Supplementary Note: Sequential mutations in a minibinder against a pentapeptide repeat-containing protein

The target is a pentapeptide repeat-containing protein from Verrucomicrobiaceae; the sequence shown may be one domain of it. Proteins of this family typically fold into a regular, ladder-like beta helix.

Target sequence: MADVPANGSLQTSETFRENWSDRTVGRVEFCGCEFRNCTFERTVFSDCSFEDCLFDTCDLTLAGIVGSSFSSVTFRNCKLHGIAWHKVGFSFDASFLDSQLDYSSFFGMKLNKIRFTGSRLKEVTFVDAVAREADFSRCEFKDTVFLQTDLSRADFTGARNYAIDVRENQVKGAKFDLPEAVSLLSSFGIRIV

The binder is a minibinder of 87 residues.

Starting design: GEGEITEVEVEVSEEIVKEVMDGEDDEERKKRFAIQTDKGDYLVLVVRDKDDKNKINVKLFNDDGRKLKKKLVEADGKPITVTFYVN

Predicted starting complex, target first:
């Protein structure tokens, strides 16, 4: 069982291959760090700062991120189930590439130009969010909610199983491809057979 | 316990009703806030209805941001109280 970084410490340019499941990591600054094949199930990152970090092939299922900030962070090939992203602190600048975000929330967040490229989004909520120019290309959706969300110029090419009510969300300039885009007509009560 | 019904009462103040109803654009026509109860914490989104300008949608979510319930109510300038029944 590996020790977590000390509270209040600064970790610079480190590569972590750790299992911090069920542990709390408090007030740690991570700068230029890589997390590779880490297991962070139910890890609580409390008031941490991540700057220029890469999470590659990590499991963050049910991780807590309360008060933590993210700047130029990439999650690649990660399992990120059940995370309430709206509980971040002062800044959120992250990309999710080929990752699984099932049961996560982006309630009320500013997510302009965020990338979810190739990710699985099952039962995710985007409510009262601003996601202009967001990249949802090749995403696999299932029961994900978009409500009162600005998706102007967002990219849904190659995405499947999205359900977007165009009367409840802003979709001006967003990209959709056929045949999946036909689902948008359901916004008007039309039955497509 | 399966099927336990929790009653959640949401109060929307006169000020919020007025701000949402008087809003000039989509951002001004909605407000969000949190409520804390002895049965749990919830997030609330209040939005002026797109189809009926005299009505407000009150939407309730649990603390993790997942939608629970909604109600469409008449907005006559008075405070609004909405009761939700959730599992």
């Amino acid at each position: 069982m590996a020790d977590v970084p000390a509270n209040g410490s600064l970790q610079t340019s480190e590569t972590f291959r750790e299992n911090w499941s069920d542990r709390t990591v408090g007030r740690v600054e991570f700068c230029g760090c890589e997390f590779r094949n880490c297991t962070f199930e139910r890890t609580v990152f409390s008031d941490c700062s991540f700057e220029d970090c890469l999470f590659d092939t990590c499991d963050l299922t049910l991780a807590g991120i309360v008060g933590s900030s993210f700047s130029s962070v990439t999650f690649r090939n990660c399992k990120l189930h059940g995370i309430a992203w709206h509980k971040v602190g002062f800044s959120f600048d992250a990309s999710f590439l080929d990752s699984q975000l099932d049961y996560s929330s982006f309630f009320g967040m500013k997510l302009n130009k965020i990338r979810f490229t190739g990710s699985r989004l099952k039962e995710v909520t985007f409510v009262d969010a601003v996601a202009r120019e967001a990249d949802f290309s090749r995403c696999e959706f299932k029961d994900t909610v978009f409500l009162q969300t600005d998706l102007s110029r967002a990219d849904f090419t190659g995405a499947r199983n999205y359900a977007i009510d165009v009367r409840e969300n802003q979709v001006k300039g967003a990209k959709f491809d056929l045949p999946e885009a036909v689902s948008l007509l359901s916004s008007f009560g039309i039955r497509i057979v | 316990g399966e099927g336990e019904i929790t009653e959640v009462e949401v109060e929307v103040s006169e000020e919020i009703v007025k701000e949402v109803m008087d809003g000039e654009d989509d951002e001004e026509r909605k407000k969000r806030f949190a409520i804390q109860t002895d049965k749990g914490d919830y997030l609330v989104l209040v939005v002026r209805d797109k189809d009926d300008k005299n009505k407000i949608n009150v939407k309730l979510f649990n603390d993790d941001g997942r939608k629970l319930k909604k109600k469409l109510v008449e907005a006559d300038g008075k405070p609004i109280t909405v009761t939700f029944y959730v599992n």

The site lies on strand residues T125, V127 and L147 of the target and on the loops around them: A84, H86, K87, Y103, S105, F107, G108, E123, D128, V130, R132, Q148, T149, D150, R167, E168, N169 and Q170. It mixes a few greasy side chains with both acidic and basic ones. Structures and outcomes alike are computed; the effects on binding are plausible, but they are predictions and not measurements. For the starting design, the modelling does not settle on a dependable placement against the target, so its contacts cannot be listed. Each candidate below is made from the working design, meaning the best design so far, and is compared with it.

1. Against the working design, R32N likely loses on binding. Residue 32 of the binder lies on strand 2. The mutation replaces a long, positively charged side chain with a short, neutral, polar one. Neither version is placed reliably on the target, so no contact can be credited with the difference. The working design keeps R32.

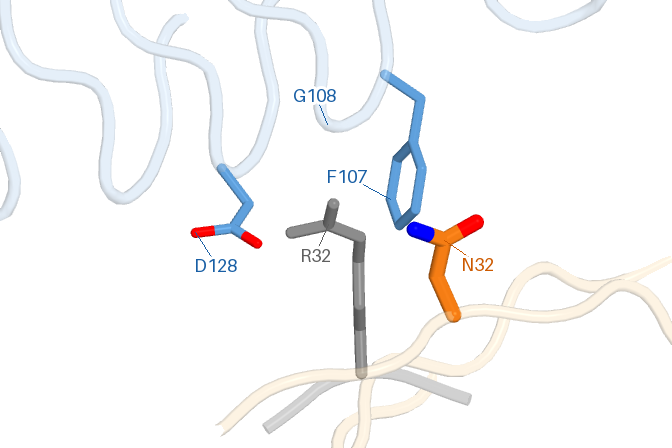
Close-up of R32N, with the old side chain in gray, the new one in orange and target residues F107, G108 and D128 in blue. In every panel, a dashed line is a polar contact in that particular model; the discussion ignores those that don't recur across predictions.

2. Upon L45S, the complex with the target is predicted to form less readily. Residue 45 is on strand 3 of the binder, and the mutation trades a branched, greasy side chain for a small hydroxyl-bearing one. The change removes hydrophobic surface, which often matters in binding. Here, though, the model gives no trustworthy contacts before or after, and the cause stays open. L45 is retained.

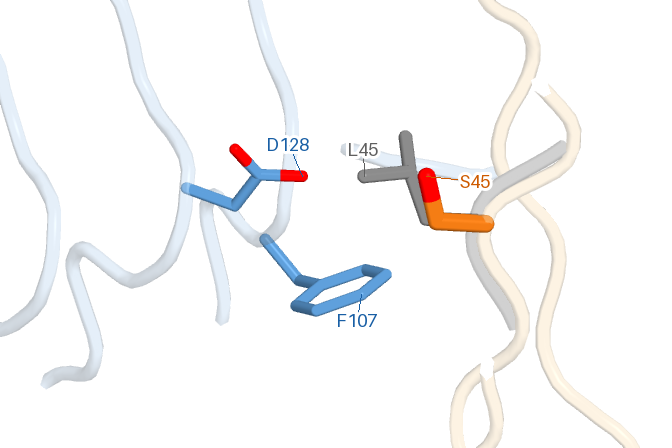
Close-up of L45S, with target residues F107 and D128.

3. The R66L variant is compared with the working design, and its binding is predicted to be worse. Residue 66 sits in a binder loop. Leucine removes the positive charge of arginine and puts a greasy side chain in its place. With neither complex confidently placed, the model cannot say which interaction, if any, is lost. R66 stays.

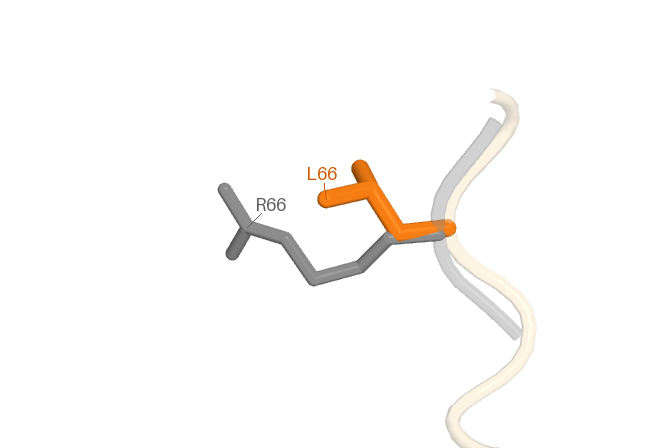
Close-up of R66L, with no target residue close enough to be drawn.

4. Against the working design, D63Q likely loses on binding. Residue 63 belongs to the same binder loop as residue 66. Glutamine is longer than aspartate and carries no charge, so the mutation takes away one negative charge while keeping a polar group. No reliable contacts are available for either side chain, and the result is unexplained at this stage. The working design is unchanged.

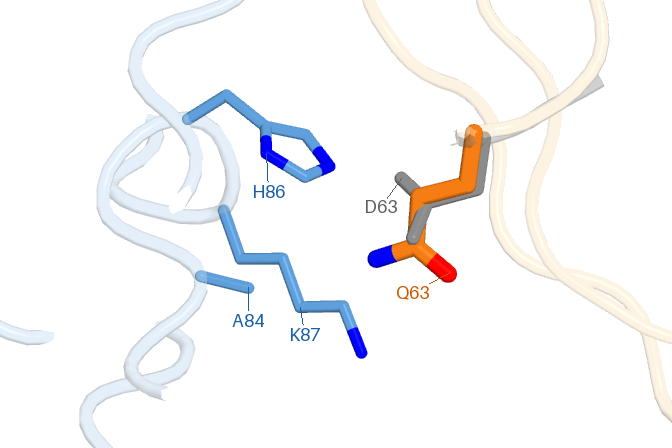
Close-up of D63Q, with target residues A84, H86 and K87.

5. Upon K50S, the complex is predicted to form less readily. Residue 50 is in a binder loop that follows strand 3. The mutation cuts a long, basic side chain down to a small, neutral one, giving up both reach and charge. Whether either matters here cannot be read from the structures, because the binder's position remains uncertain in both. K50 is kept.

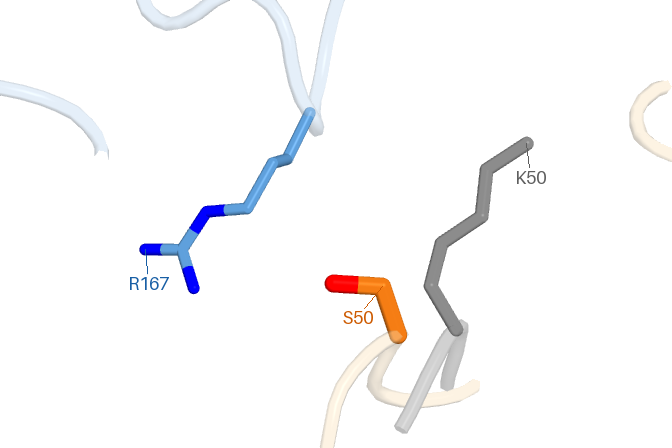
Close-up of K50S, with target residue R167.

6. The K59Y + G65L variant is compared with the working design, and its binding is predicted to be worse. Residue 59 is on strand 4 of the binder, where a flexible basic side chain becomes an aromatic one. Residue 65 is in the loop beyond it, where glycine, which has no side chain, becomes leucine. The model supplies no dependable contact for either position, and the pair alone cannot show which mutation is responsible. Neither is carried forward.

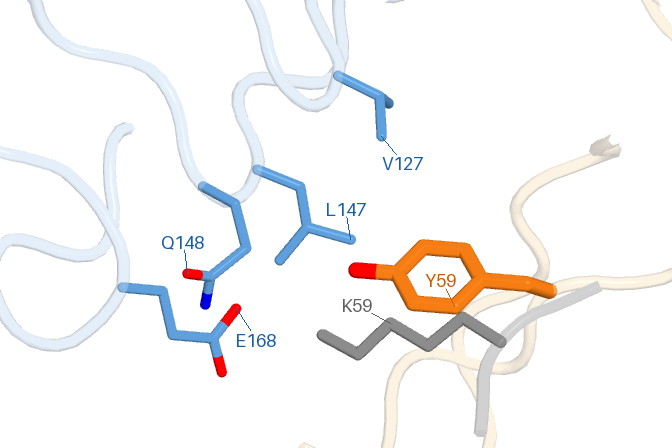
Close-up of K59Y from the paired candidate, with target residues V127, L147, Q148 and E168.

7. Against the working design, F61P likely loses on binding. Residue 61 is on strand 4 of the binder. Proline lacks the backbone hydrogen that strands use for pairing, so it may well disturb the binder's own fold; this is an inference, since no reliable interface is modelled before or after. F61 remains.

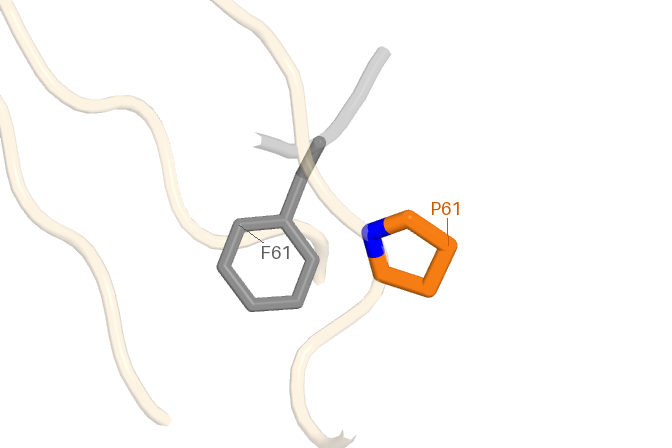
Close-up of F61P, with no target residue close enough to be drawn.

8. Upon K59Y, the complex with the target is predicted to form far more readily. This is the strand 4 mutation from candidate 6, now without G65L. The lysine had no dependable placement; the tyrosine packs against L147 of the target. An aromatic ring probably suits this greasy neighbor better than a charged chain does. Since the same mutation fares poorly alongside G65L, the leucine at 65 appears to be harmful in that pairing. K59Y is carried forward, and the working design now has contacts that can be compared.

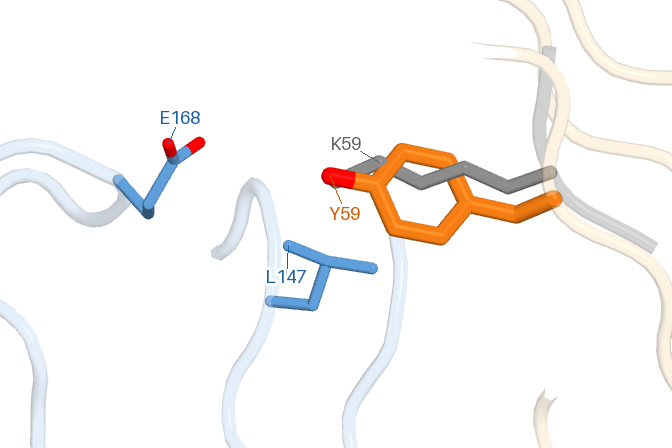
Close-up of K59Y, with target residues L147 and E168.

9. The L45I + D64E variant is compared with the working design, and its binding is predicted to be far worse. On strand 3, L45 packs against D128 and Q148 of the target; I45 keeps D128, loses Q148 and gains F107. In the loop, D64 only grazes A84, H86 and S105, whereas E64 forms a salt bridge with K87 and a hydrogen bond from its backbone to S105. Binder residue L43 also loses its packing on H86. The new polar contacts evidently do not rescue the candidate, but the two mutations cannot be separated. Both are dropped.

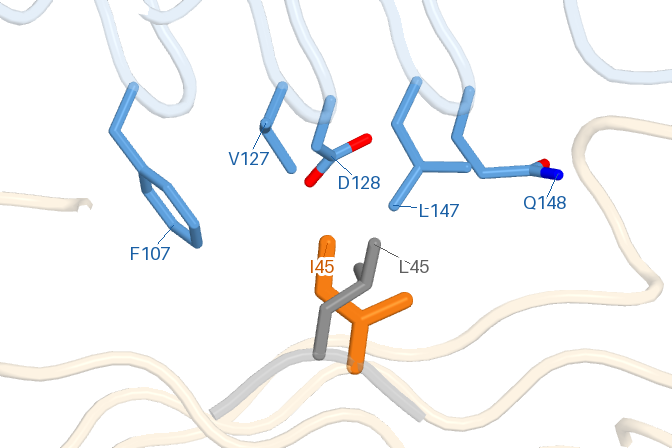
Close-up of L45I, with target residues F107, V127, D128, L147 and Q148.

10. Against the working design, L45N likely loses on binding, and by a large margin. L45 packs on D128 and Q148, while N45 leaves the complex without a reliable placement at all. Although the two target neighbors are polar, a short amide seems a poor substitute for leucine's greasy bulk, which agrees with the earlier result for serine. L45 is retained.

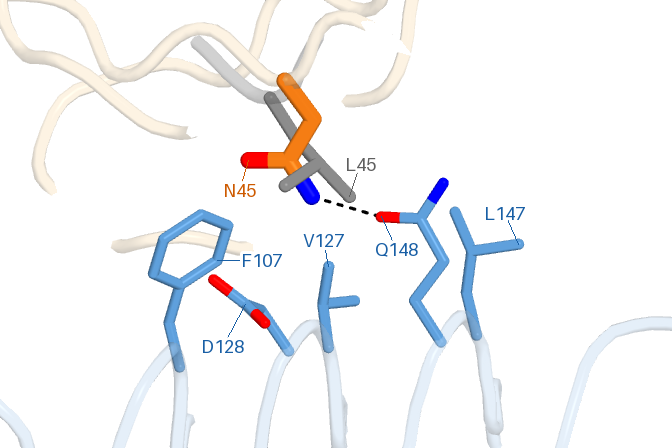
Close-up of L45N, with target residues F107, V127, D128, L147 and Q148.

11. Upon R32T + F61Y, the complex is predicted to form far less readily. On strand 2, R32 packs on F107 and G108, hydrogen-bonds to the backbone of G108 and forms a salt bridge with D128. T32 packs on F107 and D128 and keeps only a hydrogen bond to D128. On strand 4, both F61 and Y61 pack on F107 and V127. Elsewhere K50 gains packing on R167 and E168 plus a salt bridge with E168, while L45 loses D128. Loss of the arginine's charge pairing may contribute, but the share of each mutation is unknown. Neither is kept.

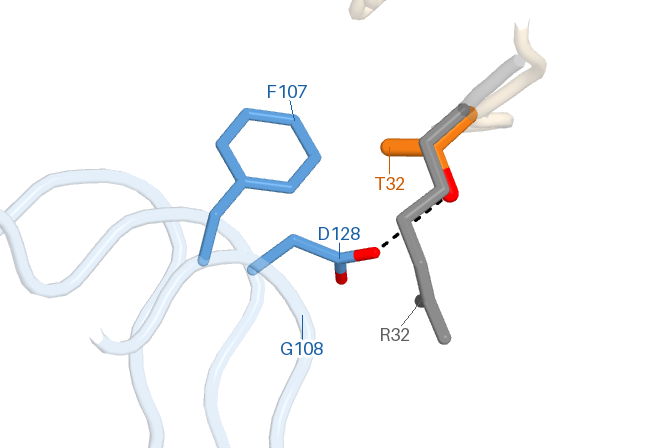
Close-up of R32T, with target residues F107, G108 and D128.

12. The R32G + D64F variant is compared with the working design, and its binding is predicted to be about equivalent. G32 gives up the arginine's packing, hydrogen bond and salt bridge, and merely skims F107 and D128. F64 packs on A84, where D64 made only slight contact, and its backbone hydrogen-bonds to S105. Nearby, K30 gains packing on Q148 but loses its packing on D128 and its hydrogen bond to the Q148 backbone; E27 no longer sits close to the like-charged D128. Gains and losses may offset one another, though the pair does not show how. The working design stands.

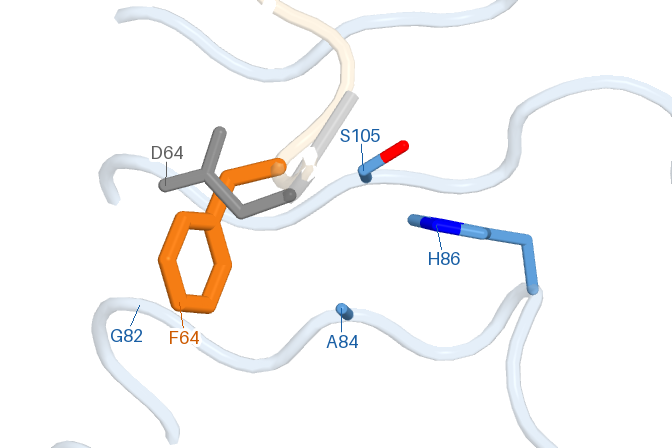
Close-up of D64F, with target residues G82, A84, H86 and S105.

13. Against the working design, R32N + K50R likely wins on binding. N32 still packs on F107 and replaces the salt bridge to D128 with a hydrogen bond, losing the contacts with G108. In the loop, K50 barely reaches R167, whereas R50 packs on it and hydrogen-bonds to its backbone, despite the two like charges lying close together. The added contacts at 50 are a plausible source of the gain, but the mutations are not tested apart here. Both are carried forward.

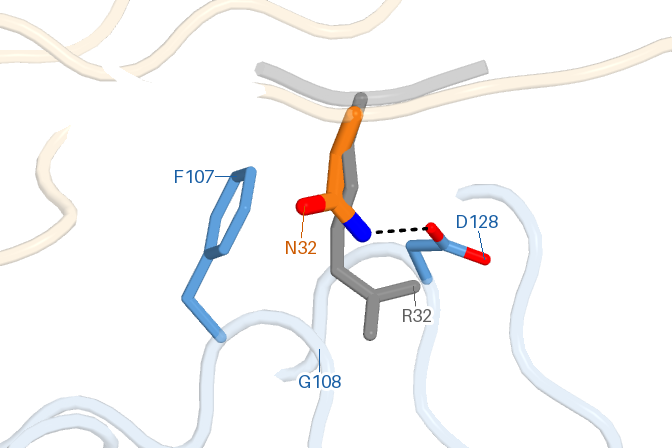
Close-up of R32N, with target residues F107, G108 and D128.

14. Upon Y59F, the complex is predicted to form about as readily. On strand 4, Y59 and F59 both pack on L147, and the mutation removes only a hydroxyl group. The one other change is that E27 moves out of close range of D128, a neighbor of like charge. The aromatic ring, rather than the hydroxyl, therefore seems to be what counts at this position. Y59 is kept.

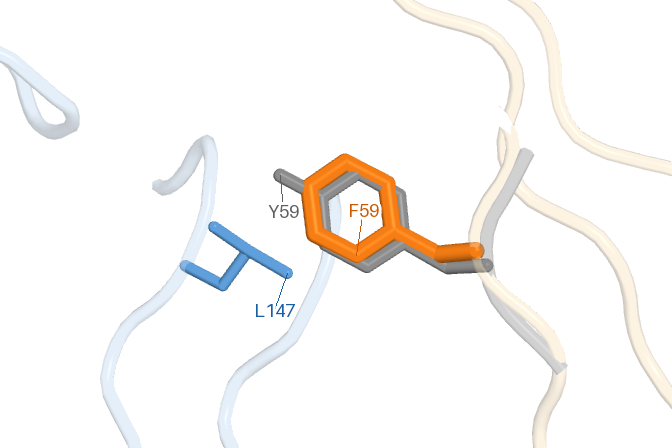
Close-up of Y59F, with target residue L147.

15. The L43Y variant is compared with the working design, and its binding is predicted to be about equivalent. Residue 43 is on strand 3, and leucine and tyrosine alike pack on H86 and F107. R66 gains a hydrogen bond to the backbone of E123, while R50 loses its hydrogen bond to the backbone of R167. Either side chain evidently offers enough greasy surface to cover the two target rings. L43 stays.

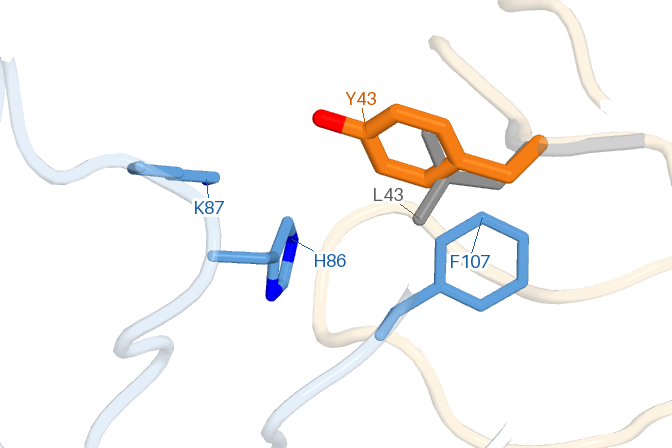
Close-up of L43Y, with target residues H86, K87 and F107.

16. Against the working design, L45M likely loses on binding. L45 packs on D128, L147 and Q148; M45 holds all three and adds V127. The contact list thus improves slightly while the predicted binding declines, so the contacts do not explain this result. L45 is retained once more.

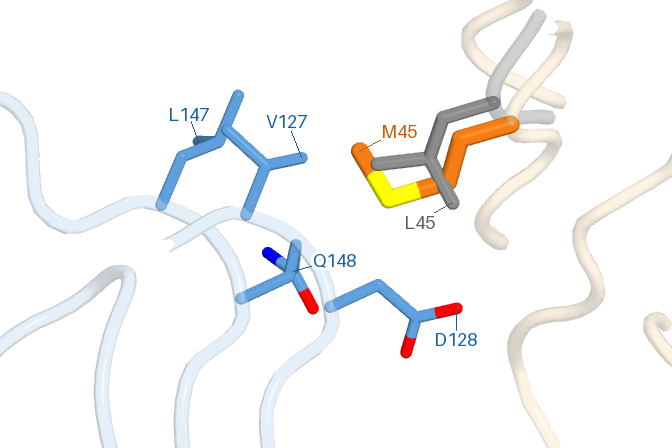
Close-up of L45M, with target residues V127, D128, L147 and Q148.

17. Upon D26F, the complex is predicted to form more readily. Residue 26 is in a binder loop, where the aspartate has no steady contact with the target. F26 packs on Q148, T149, D150, N169 and Q170. In exchange, K30 loses its packing on D128 and its hydrogen bond to the Q148 backbone, and R50 loses its hydrogen bond to the R167 backbone. The broad new aromatic contact probably outweighs these losses. D26F is carried forward.

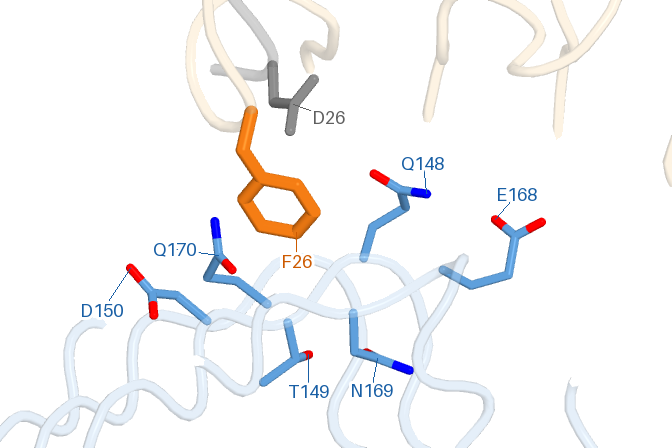
Close-up of D26F, with target residues Q148, T149, D150, E168, N169 and Q170.

The best design overall is the last working design, which carries D26F, R32N, K50R and K59Y. It is predicted to bind far better than the starting design, and its modelled interface is confident.

Final design: GEGEITEVEVEVSEEIVKEVMDGEDFEERKKNFAIQTDKGDYLVLVVRDRDDKNKINVYLFNDDGRKLKKKLVEADGKPITVTFYVN

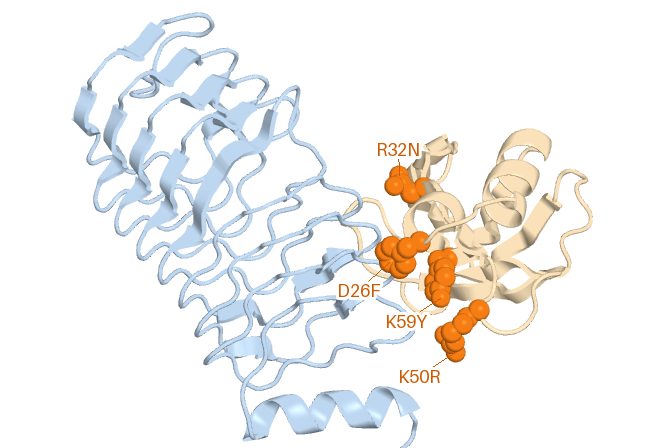
The whole final complex, with the target in pale blue, the binder in pale orange and the side chains that differ from the starting design as orange spheres.

What this target wants from a binder, as far as the predictions go, is a greasy center with well-placed polar and charged groups around it. The center is formed by binder strands 3 and 4. Position 59 favors an aromatic ring against L147, and tyrosine and phenylalanine serve about equally. Position 43 accepts leucine or tyrosine against H86 and F107. Position 45 is the most demanding: leucine is favored over serine, asparagine and methionine, and isoleucine does badly in a pair that also changes residue 64. F61 packs on F107 and V127; proline there is predicted to be worse, while tyrosine is tested only beside R32T and remains unresolved.

Around this center, an aromatic residue at 26 is favored over aspartate, covering the loop surface from Q148 to D150 together with N169 and Q170. The acidic D128 is met by a salt bridge from K30 and a hydrogen bond from N32. Asparagine at 32 succeeds only together with K50R and fares worse alone in the starting design, so its own value is uncertain. Position 50 favors a long basic side chain: serine is predicted to be worse, and in the final model R50 packs on R167 and forms a salt bridge with E168.

The loop from 63 to 66 is best left largely alone. In the final model, D63 and D64 both form salt bridges with K87, the backbones of D63, D64 and G65 hydrogen-bond to H86, S105 and T125 respectively, and R66 pairs with E123. Consistent with this, the predictions disfavor losing the charge at 63 or 66, though both tests precede any reliable placement. They also count against leucine at 65, which appears to cancel the benefit of K59Y. Position 64 is less certain, since it changes only in pairs. The main things to avoid are small or polar replacements at 45, proline in strand 4 and added bulk at 65. Extra contacts alone are no guarantee, as methionine at 45 shows.